# Fitting an Antibody Fv to a Mixed Charged and Greasy Surface on a SirA Family Protein

The target is a SirA family protein from Pasteurellaceae, and the site on it asks a binder to do several things at once. A helix offers greasy side chains (I13, L16, M17) beside the charged D20 and K24. The loop before it carries two neighboring arginines, R7 and R8, then Y9 and H10, with the acidic D5 close by. At the far edge lie L64, N65 and the strand residues Q34 and Q67. A good partner must cover the greasy patch, answer the positive charge and satisfy the polar groups.

Target sequence: MPVLDLRRYHCPIPLLMTKDALEKLAKGHYLEIQFGNTSAVKDFEVLCKEMGYRIISCKKLTALNGQIEYEMKISN

The binder is an antibody Fv, a heavy variable domain (VH) paired with a light one (VL). Residues are numbered sequentially along each chain, not by an antibody scheme.

Starting design: VH: QVKLQQSGAEFVKAGASVKLSCKTSGYSFNLQVIHWVKQSPGQGLEWIGEIIPLVNLVNYNQKFKGKATLTVDKSSSTAYMHLNSLTSEDSAVYYCTSSVTPGYSWGQGTTVTVSS VL: DIELTQSPLSLPVSLGDQASISCTSSQSFLQSDGYTDIHWYLQKPGQSPKLLIYTVSNRASGVPDRFSGSGSGTDFTLKISRVEAADLGIYFCSQESYYSVTFGGGTKLEIK

Backbone model:
Amino acid sequence: MPVLDLRRYHCPIPLLMTKDALEKLAKGHYLEIQFGNTSAVKDFEVLCKEMGYRIISCKKLTALNGQIEYEMKISN
Amino acid sequence: QVKLQQSGAEFVKAGASVKLSCKTSGYSFNLQVIHWVKQSPGQGLEWIGEIIPLVNLVNYNQKFKGKATLTVDKSSSTAYMHLNSLTSEDSAVYYCTSSVTPGYSWGQGTTVTVSS
Amino acid sequence: DIELTQSPLSLPVSLGDQASISCTSSQSFLQSDGYTDIHWYLQKPGQSPKLLIYTVSNRASGVPDRFSGSGSGTDFTLKISRVEAADLGIYFCSQESYYSVTFGGGTKLEIK
């Protein structure tokens, strides 16, 4: 599955797109997402907990403008 | 891989309207963001706008507000662009693109030729 | 309101030459207070544009390592270390920001 790039969108769009992708994620597969500083890591953590998905990793990345971006890997 | 198949060439008279289509496959339609881009002969690329199918949200380049209308049909995984009040300046190749990963996947383009 | 200026507009080369293409933004990406990113595309004759480099310097899948991207602030560069016939076409830089996309005017890489 390709990385879902959510960096250029404001809430709630990144969270809604992640929810839709997770609903379609087969068991034993991973979803990788990238999101920017307009999205809160906590919101993705809450979404995953409530839907029963596990966060494998969440890496911080530095954007072109020096702001923090995130790459998160989620397991079903 | 996302694949985008665009409708065929359009030959229309000035003052008329045209509706271009862009059918996607290979990835969930709701997880795509569909962009439309104009390429005039001898000119660069102009972004017309984008539509986010999941929430039916449209963002336009100000230059194209009133000229272009973007819609989607989720059941057929197809995006549409309606161009109204055509003039010779609207003669161009129009691309649809999809942004799922960094960068974009592009359709093959649709040529629109507007005659006086 | 960001404008991207590419130079040169036409770049004649011999096969095997090194080529360098510039993309200059009217506003510095270092001073952006939101999302911003820059990509490079190649449009071969009779084809649609295809992604070459994303996020300044990352090669898209299947792109040879003779292509490299660099830059920061306002100035970004695409380099081809040894031009091959398959590299001929029009190169576009693009900038994307929050709900907006801008393209450079293009650079035609062609045989002398």
């Amino acid at each position: 599955m390709p990385v879902l790039d959510l960096r250029r969108y404001h809430c709630p769009i990144p969270l809604l797109m992640t929810k839709d992708a997770l609903e379609k994620l087969a068991k034993g597969h991973y979803l990788e997402i990238q999101f920017g500083n307009t999205s809160a890591v906590k919101d993705f953590e809450v979404l995953c907990k409530e839907m029963g998905y596990r966060i494998i990793s969440c890496k911080k990345l530095t954007a072109l403008n020096g702001q923090i971006e995130y790459e998160m890997k989620i397991s079903n | 891989q996302v694949k985008l198949q665009q409708s065929g060439a359009e030959f229309v008279k000035a003052g008329a309207s045209v509706k271009l289509s862009c059918k996607t496959s290979g990835y969930s339609f709701n997880l795509q963001v569909i962009h439309w881009v104009k390429q005039s002969p001898g000119q660069g690329l102009e972004w017309i706008g984008e539509i986010i199918p999941l929430v039916n949200l449209v963002n336009y380049n100000q230059k194209f507000k009133g000229k272009a209308t973007l819609t989607v049909d989720k059941s057929s995984s197809t995006a549409y662009m309606h161009l109204n009040s055509l003039t010779s300046e609207d003669s161009a190749v129009y691309y649809c693109t999809s942004s799922v990963t960094p960068g974009y996947s592009w359709g093959q383009g649709t040529t629109v030729t507007v005659s006086s | 309101d960001i404008e991207l200026t590419q130079s040169p507009l036409s770049l004649p080369v011999s096969l095997g030459d090194q080529a360098s293409i510039s993309c200059t933004s009217s506003q510095s990406f270092l001073q952006s207070d939101g999302y911003t990113d820059i990509h490079w595309y190649l449009q071969k004759p009779g084809q649609s544009p295809k992604l070459l480099i994303y996020t300044v310097s990352n090669r898209a899948s299947g792109v040879p390592d003779r292509f490299s991207g660099s830059g920061s602030g306002t100035d970004f560069t695409l380099k081809i270390s040894r031009v091959e016939a398959a590299d001929l076409g029009i190169y576009f830089c693009s900038q994307e920001s929050y709900y907006s996309v801008t393209f450079g005017g293009g650079t035609k890489l062609e045989i002398k």

In the starting model, VH L31, L54 and V55 cover the helix, while VH E50, VL D37 and VL E96 pair with the arginines. The complexes are all computed models, and every verdict on binding comes from scoring their interfaces, not from experiment. Each candidate is compared with the parent, the best design so far, and replaces it only if it scores better.

## VH S99Q with VL Y98S

This candidate changes two CDR-H3 and CDR-L3 residues, VH S99Q and VL Y98S. It is superior to the parent by the score and becomes the new parent. In the old model, VH S99 only grazes target Y9, while VL Y98 lies against R8 and H10. Now VH Q99 hydrogen-bonds to Y9, and the side chain of VL S98 hydrogen-bonds to H10 and to the backbone of R8. The VH V100 backbone bond to D5 disappears. Perhaps the added polar contacts outweigh the lost aromatic surface, but the two mutations are not separated.

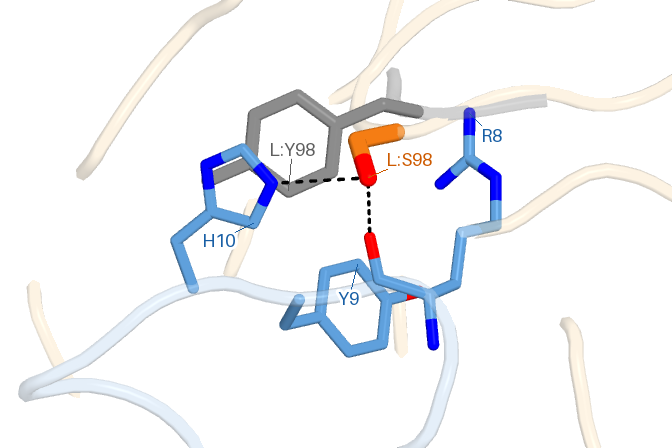
VL Y98S beside target R8, Y9 and H10, with the old side chain in gray, the new one in orange and the target in blue. Dashes in these pictures mark polar contacts in a single prediction; only those that persist from model to model count as bonds in the text.

## VH P102K with VL F29L

Here the mutations are VH P102K in CDR-H3 and VL F29L in CDR-L1. Predicted binding is greatly reduced, so the parent stays. In the parent, VH P102 has no lasting contact with the target, and VL F29 rests on L64. The candidate's model gives no dependable placement of the binder, so its new contacts cannot be read. The parent's contacts alone do not explain so large a drop.

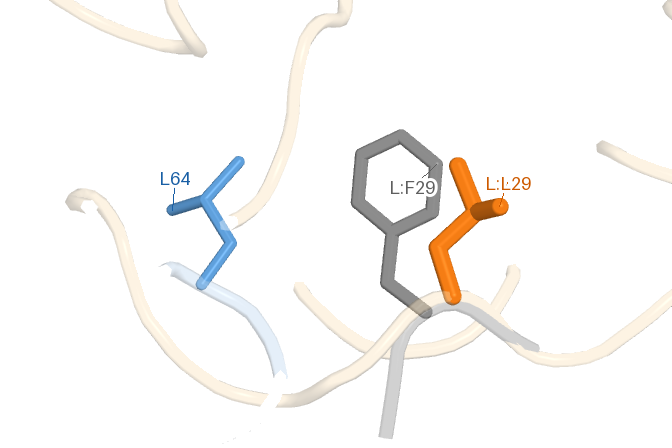
VL F29L near target L64, with the variant laid onto the earlier design's pose.

## VH V55T with VL S32G

VH V55T alters CDR-H2, and VL S32G alters CDR-L1. The pair is expected to reduce affinity, and the parent is kept. VH T55 still touches I13, as V55 does. The VL change costs more contacts: the backbone of S32 hydrogen-bonds to N65, and G32 has no stable contact. VL Y99 also loses its contacts with Y9 and H10. One possible reason is that glycine's flexibility makes the backbone bond to N65 harder to hold.

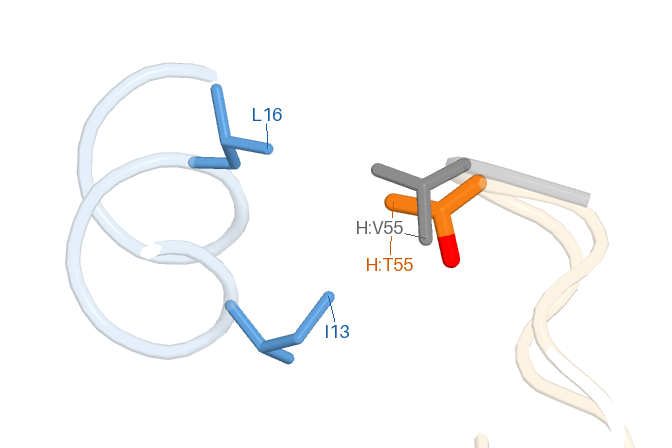
VH V55T facing target I13 and L16.

## VL L30K with VL Y99P

Both mutations fall in the light chain: L30K in CDR-L1 and Y99P in CDR-L3. By the score, the candidate is far inferior, and the parent remains. L30 makes only marginal contact with L64 and N65, but Y99 lies against Y9 and H10 and its side chain hydrogen-bonds to the backbone of H10. With the mutations, the modelled complex is too uncertain to interpret. Proline is rigid, so it may disturb the shape of CDR-L3, though L30K could share the blame.

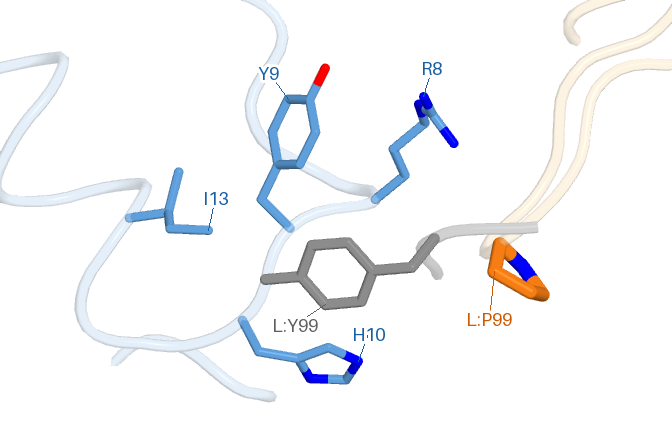
VL Y99P among target R8, Y9, H10 and I13.

## VH L57F with VL D37K

This candidate combines VH L57F in CDR-H2 with VL D37K in CDR-L1. It is expected to reduce affinity strongly, and the parent stands. The binder settles differently on the target. VH F57 gains contact with Y9 and I13, and VL K37 forms a salt bridge, a pairing of opposite charges, with D5. Yet K37 also sits near R7, where D37 was only loosely placed, and VH Q99 loses its bond to Y9. Repulsion between K37 and R7 is a plausible cost.

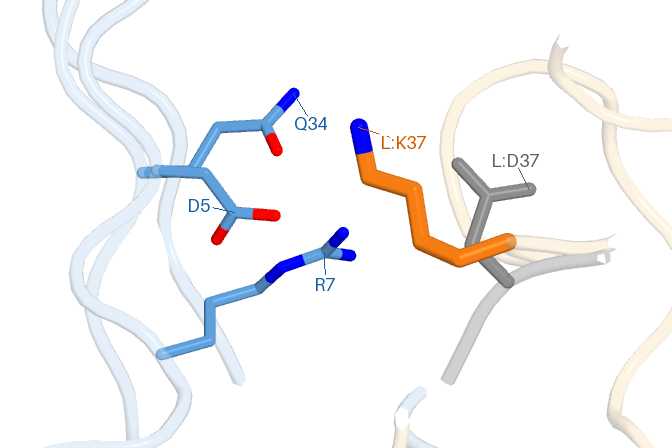
VL D37K near target D5, R7 and Q34, with the old binder laid onto the new pose.

## VH V33T with VH P102K and VL Y99D

Three mutations arrive together: VH V33T in CDR-H1, VH P102K in CDR-H3 and VL Y99D in CDR-L3. Predicted binding is improved, and this candidate becomes the parent. VH T33 keeps V33's contact with Y9 and adds a hydrogen bond to it. VH K102 reaches Q34 with a hydrogen bond, despite lying near the like-charged R7. VL D99 gives up most of Y99's contact with Y9 and H10. The hydroxyl of T33 may help by answering the polar end of Y9, but nothing here isolates any one mutation.

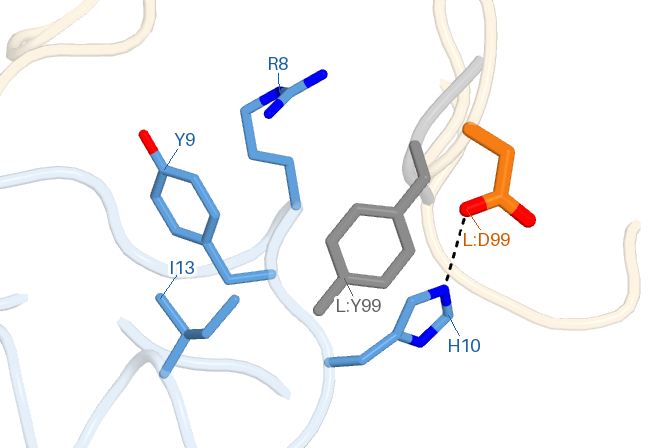
VL Y99D beside target R8, Y9, H10 and I13.

## VH L31Y with VH L54G

The next pair is VH L31Y in CDR-H1 and VH L54G in CDR-H2. The candidate is inferior by a wide margin, leaving the parent in place. In the parent, L31 nestles against L4, M17, D20 and A21, and L54 covers L16, M17 and D20. No trustworthy arrangement emerges for the mutant, so its contacts stay unknown. Glycine has no side chain to cover the greasy helix, which probably leaves a gap, but the effect of L31Y cannot be told apart.

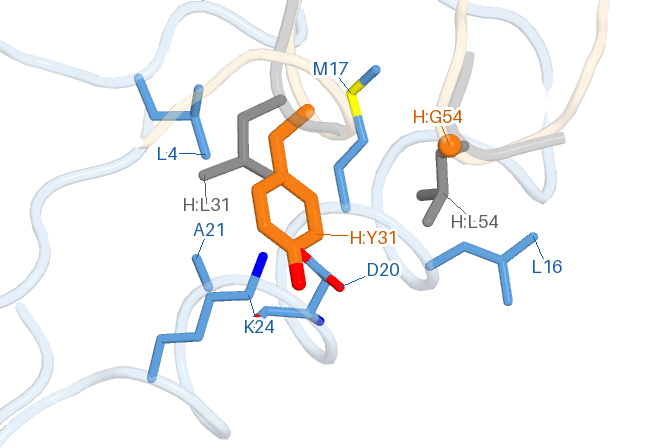
VH L31Y and L54G over target L4, L16, M17, D20, A21 and K24, with the variant laid onto the earlier design's pose.

## VH V100L with VL Y35S

VH V100L sits in CDR-H3 and VL Y35S in CDR-L1. Predicted binding is reduced, and the parent carries on. VH L100 keeps the backbone-to-backbone hydrogen bond with D5 that V100 makes. VL S35 still touches R7 and R8, as Y35 does, but the neighboring G34 loses its backbone bond to N65. Serine is much smaller than tyrosine, so it likely shields the two arginines less well.

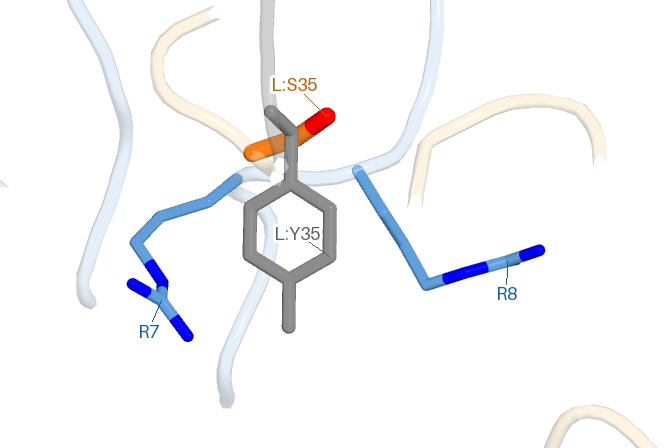
VL Y35S beside target R7 and R8.

## VH K102Y with VL S98R

Now VH K102Y and VL S98R change one residue in each third CDR. Predicted binding is essentially unchanged, so the parent is retained. VH Y102 preserves K102's hydrogen bond to Q34 and adds contact with D5. VL R98 reaches R8, H10, N37 and the backbone of R7, whereas S98 reaches only R8's backbone and H10. In exchange, VL D37 loses its salt bridge with R7. Placing another positive charge near R7 and R8 may cancel the benefit of the extra contacts.

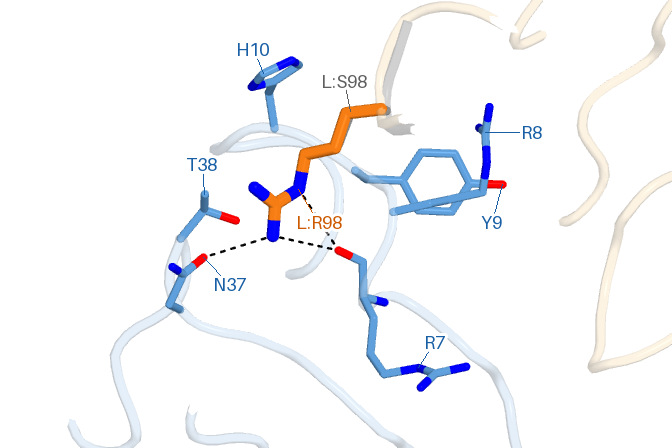
VL S98R among target R7, R8, Y9, H10, N37 and T38.

## VL S32V with VL D99E

This candidate carries two light-chain mutations, S32V in CDR-L1 and D99E in CDR-L3. The score barely distinguishes it from the parent, which is kept. The backbone of V32 hydrogen-bonds to N65, where S32 makes only slight contact, and E99 stays as loosely placed near H10 as D99. Elsewhere, VL D33 gains a bond to Q67 and VL E96 a salt bridge with R8. Why these additions bring no predicted gain is not clear from the contacts.

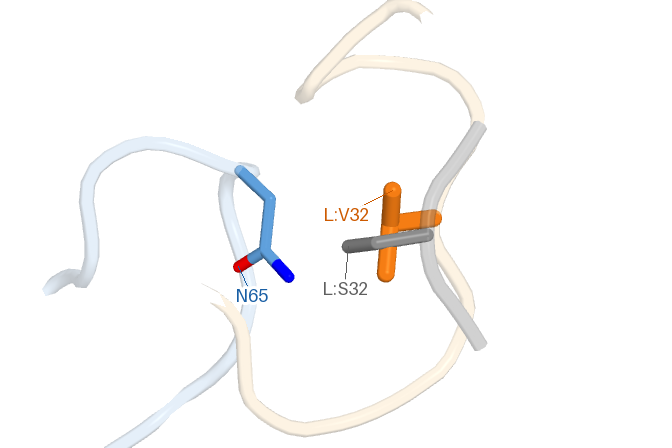
VL S32V next to target N65.

## VH Q32L with VH V55F and VL D37F

Three mutations are combined: VH Q32L in CDR-H1, VH V55F in CDR-H2 and VL D37F in CDR-L1. The candidate is expected to reduce affinity severely, and the parent holds. In the parent, Q32 lightly meets Y9 and M17, V55 covers I13, and D37 forms a salt bridge with R7. The mutant's modelled position is unreliable, so no new contacts can be described. Phenylalanine has no charge to offer R7, which may contribute, but the three effects cannot be separated.

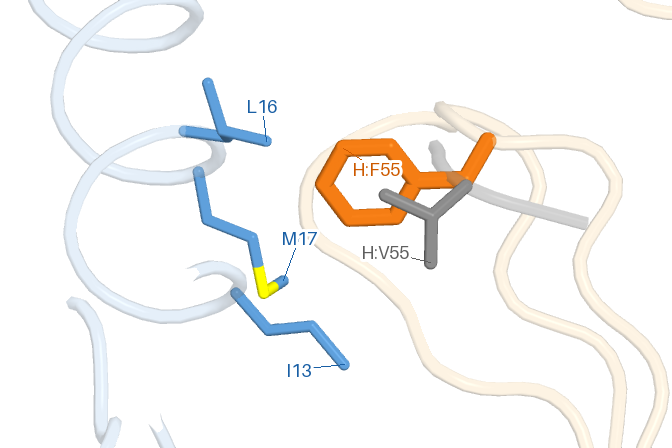
VH V55F over target I13, L16 and M17.

## VH V100I with VL D99E

VH V100I in CDR-H3 is paired with VL D99E in CDR-L3. Predicted binding is unchanged within the resolution of the score, and the parent stays. V100's backbone bond to D5 is lost, and I100 makes only light contact with L4 and D5. Meanwhile VL E99 gains a hydrogen bond to H10 that D99 lacks. The longer acidic side chain may make up for what is lost at D5.

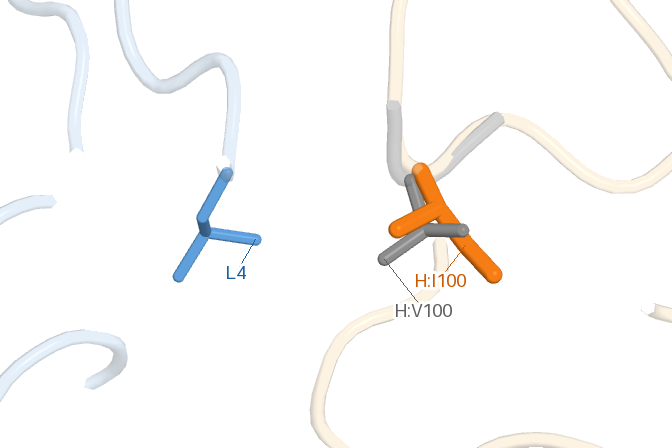
VH V100I near target L4.

## VH L54I with VL S32I

This candidate joins VH L54I in CDR-H2 to VL S32I in CDR-L1. It is superior by the score and takes over as the parent. VH I54 still covers L16 and M17, though it leaves D20, which now receives a hydrogen bond from VH S28. The backbone of VL I32 bonds to N65, where S32 had only slight contact, and VL D33 bonds to Q67. Isoleucine keeps a greasy surface against the helix, which probably suits it. The N65 bond alone is a weak explanation, since S32V also makes it without a predicted gain.

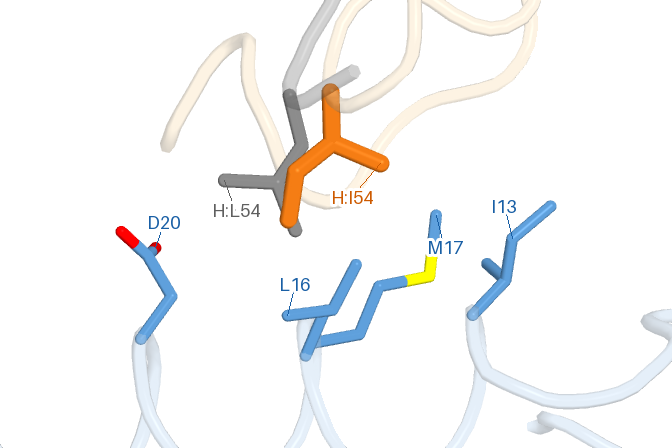
VH L54I above target I13, L16, M17 and D20.

## VL F29L with VL V56I

Two light-chain residues facing L64 change here: F29L in CDR-L1 and V56I in CDR-L2. The candidate scores about level with the parent, which remains. Both L29 and I56 keep their predecessors' contact with L64, and VL T55 joins them. One greasy side chain replaces another in each case, so a similar result is reasonable.

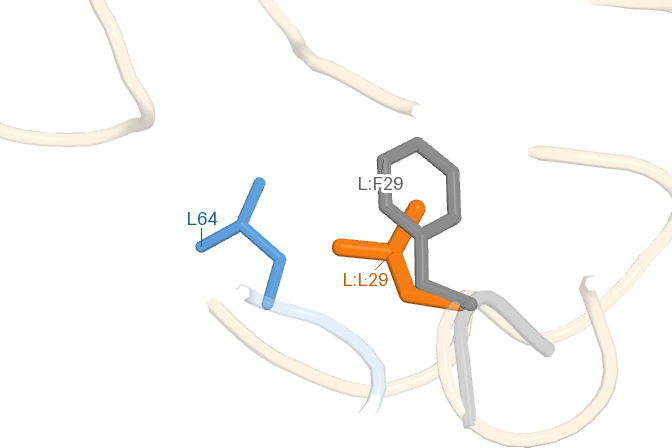
VL F29L against target L64.

## VL F29L with VL D33K

F29L returns, this time beside VL D33K, also in CDR-L1. Predicted binding is again unchanged, and the parent is kept. L29 now makes only slight contact with L64 and N65, while VL T55 moves onto L64. D33 hydrogen-bonds to Q67 through its side chain, whereas K33 does so through its backbone. Q67 is uncharged, so it may tolerate either charge at this position.

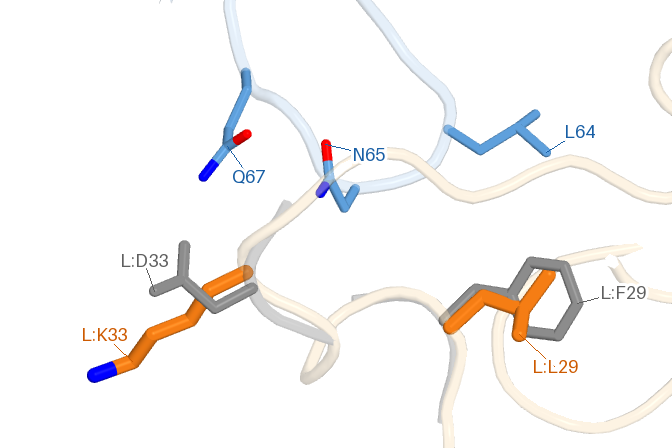
VL F29L and D33K near target L64, N65 and Q67.

## The final design

The best design is the parent left by VH L54I with VL S32I. It differs from the start by VH V33T, L54I, S99Q and P102K, and by VL S32I, Y98S and Y99D. It scores far better than the starting design, and its interface is modelled with confidence. Whether it binds in reality is unknown.

Final design: VH: QVKLQQSGAEFVKAGASVKLSCKTSGYSFNLQTIHWVKQSPGQGLEWIGEIIPIVNLVNYNQKFKGKATLTVDKSSSTAYMHLNSLTSEDSAVYYCTSQVTKGYSWGQGTTVTVSS VL: DIELTQSPLSLPVSLGDQASISCTSSQSFLQIDGYTDIHWYLQKPGQSPKLLIYTVSNRASGVPDRFSGSGSGTDFTLKISRVEAADLGIYFCSQESSDSVTFGGGTKLEIK

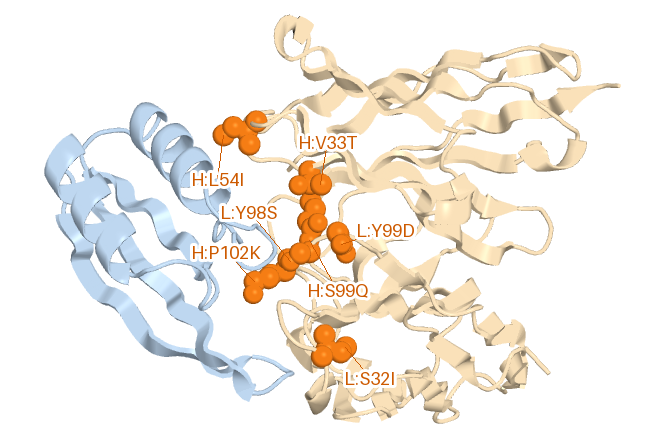
The whole final complex, with the target in pale blue, the binder in pale orange and the side chains that differ from the start as orange spheres.

## What this target wants from a binder

Against the helix, the predictions favor greasy side chains of moderate size: leucine at VH 31, leucine or isoleucine at VH 54, and valine at VH 55. Glycine at 54 and tyrosine at 31 fail together, while threonine or phenylalanine at 55 appears only in weaker combinations, so the blame is shared.

Around Y9 and Q34, polar reach looks useful. Threonine at VH 33 and glutamine at VH 99 belong to improved candidates, and either lysine or tyrosine at VH 102 can bond to Q34.

For the arginines, VH E50 and VL D37 supply negative charge in the final model. Lysine and phenylalanine at VL 37 both accompany large predicted losses, so keeping aspartate is prudent, though neither was tried alone. Tyrosine at VL 35 is also the safer choice beside R7 and R8.

In CDR-L3, serine at VL 98 and aspartate or glutamate at VL 99 fit the predictions, while proline at 99 is best avoided. At the L64 edge, VL 29 accepts phenylalanine or leucine and VL 56 valine or isoleucine. Isoleucine suits VL 32 in the best design, and glycine there is a doubtful choice.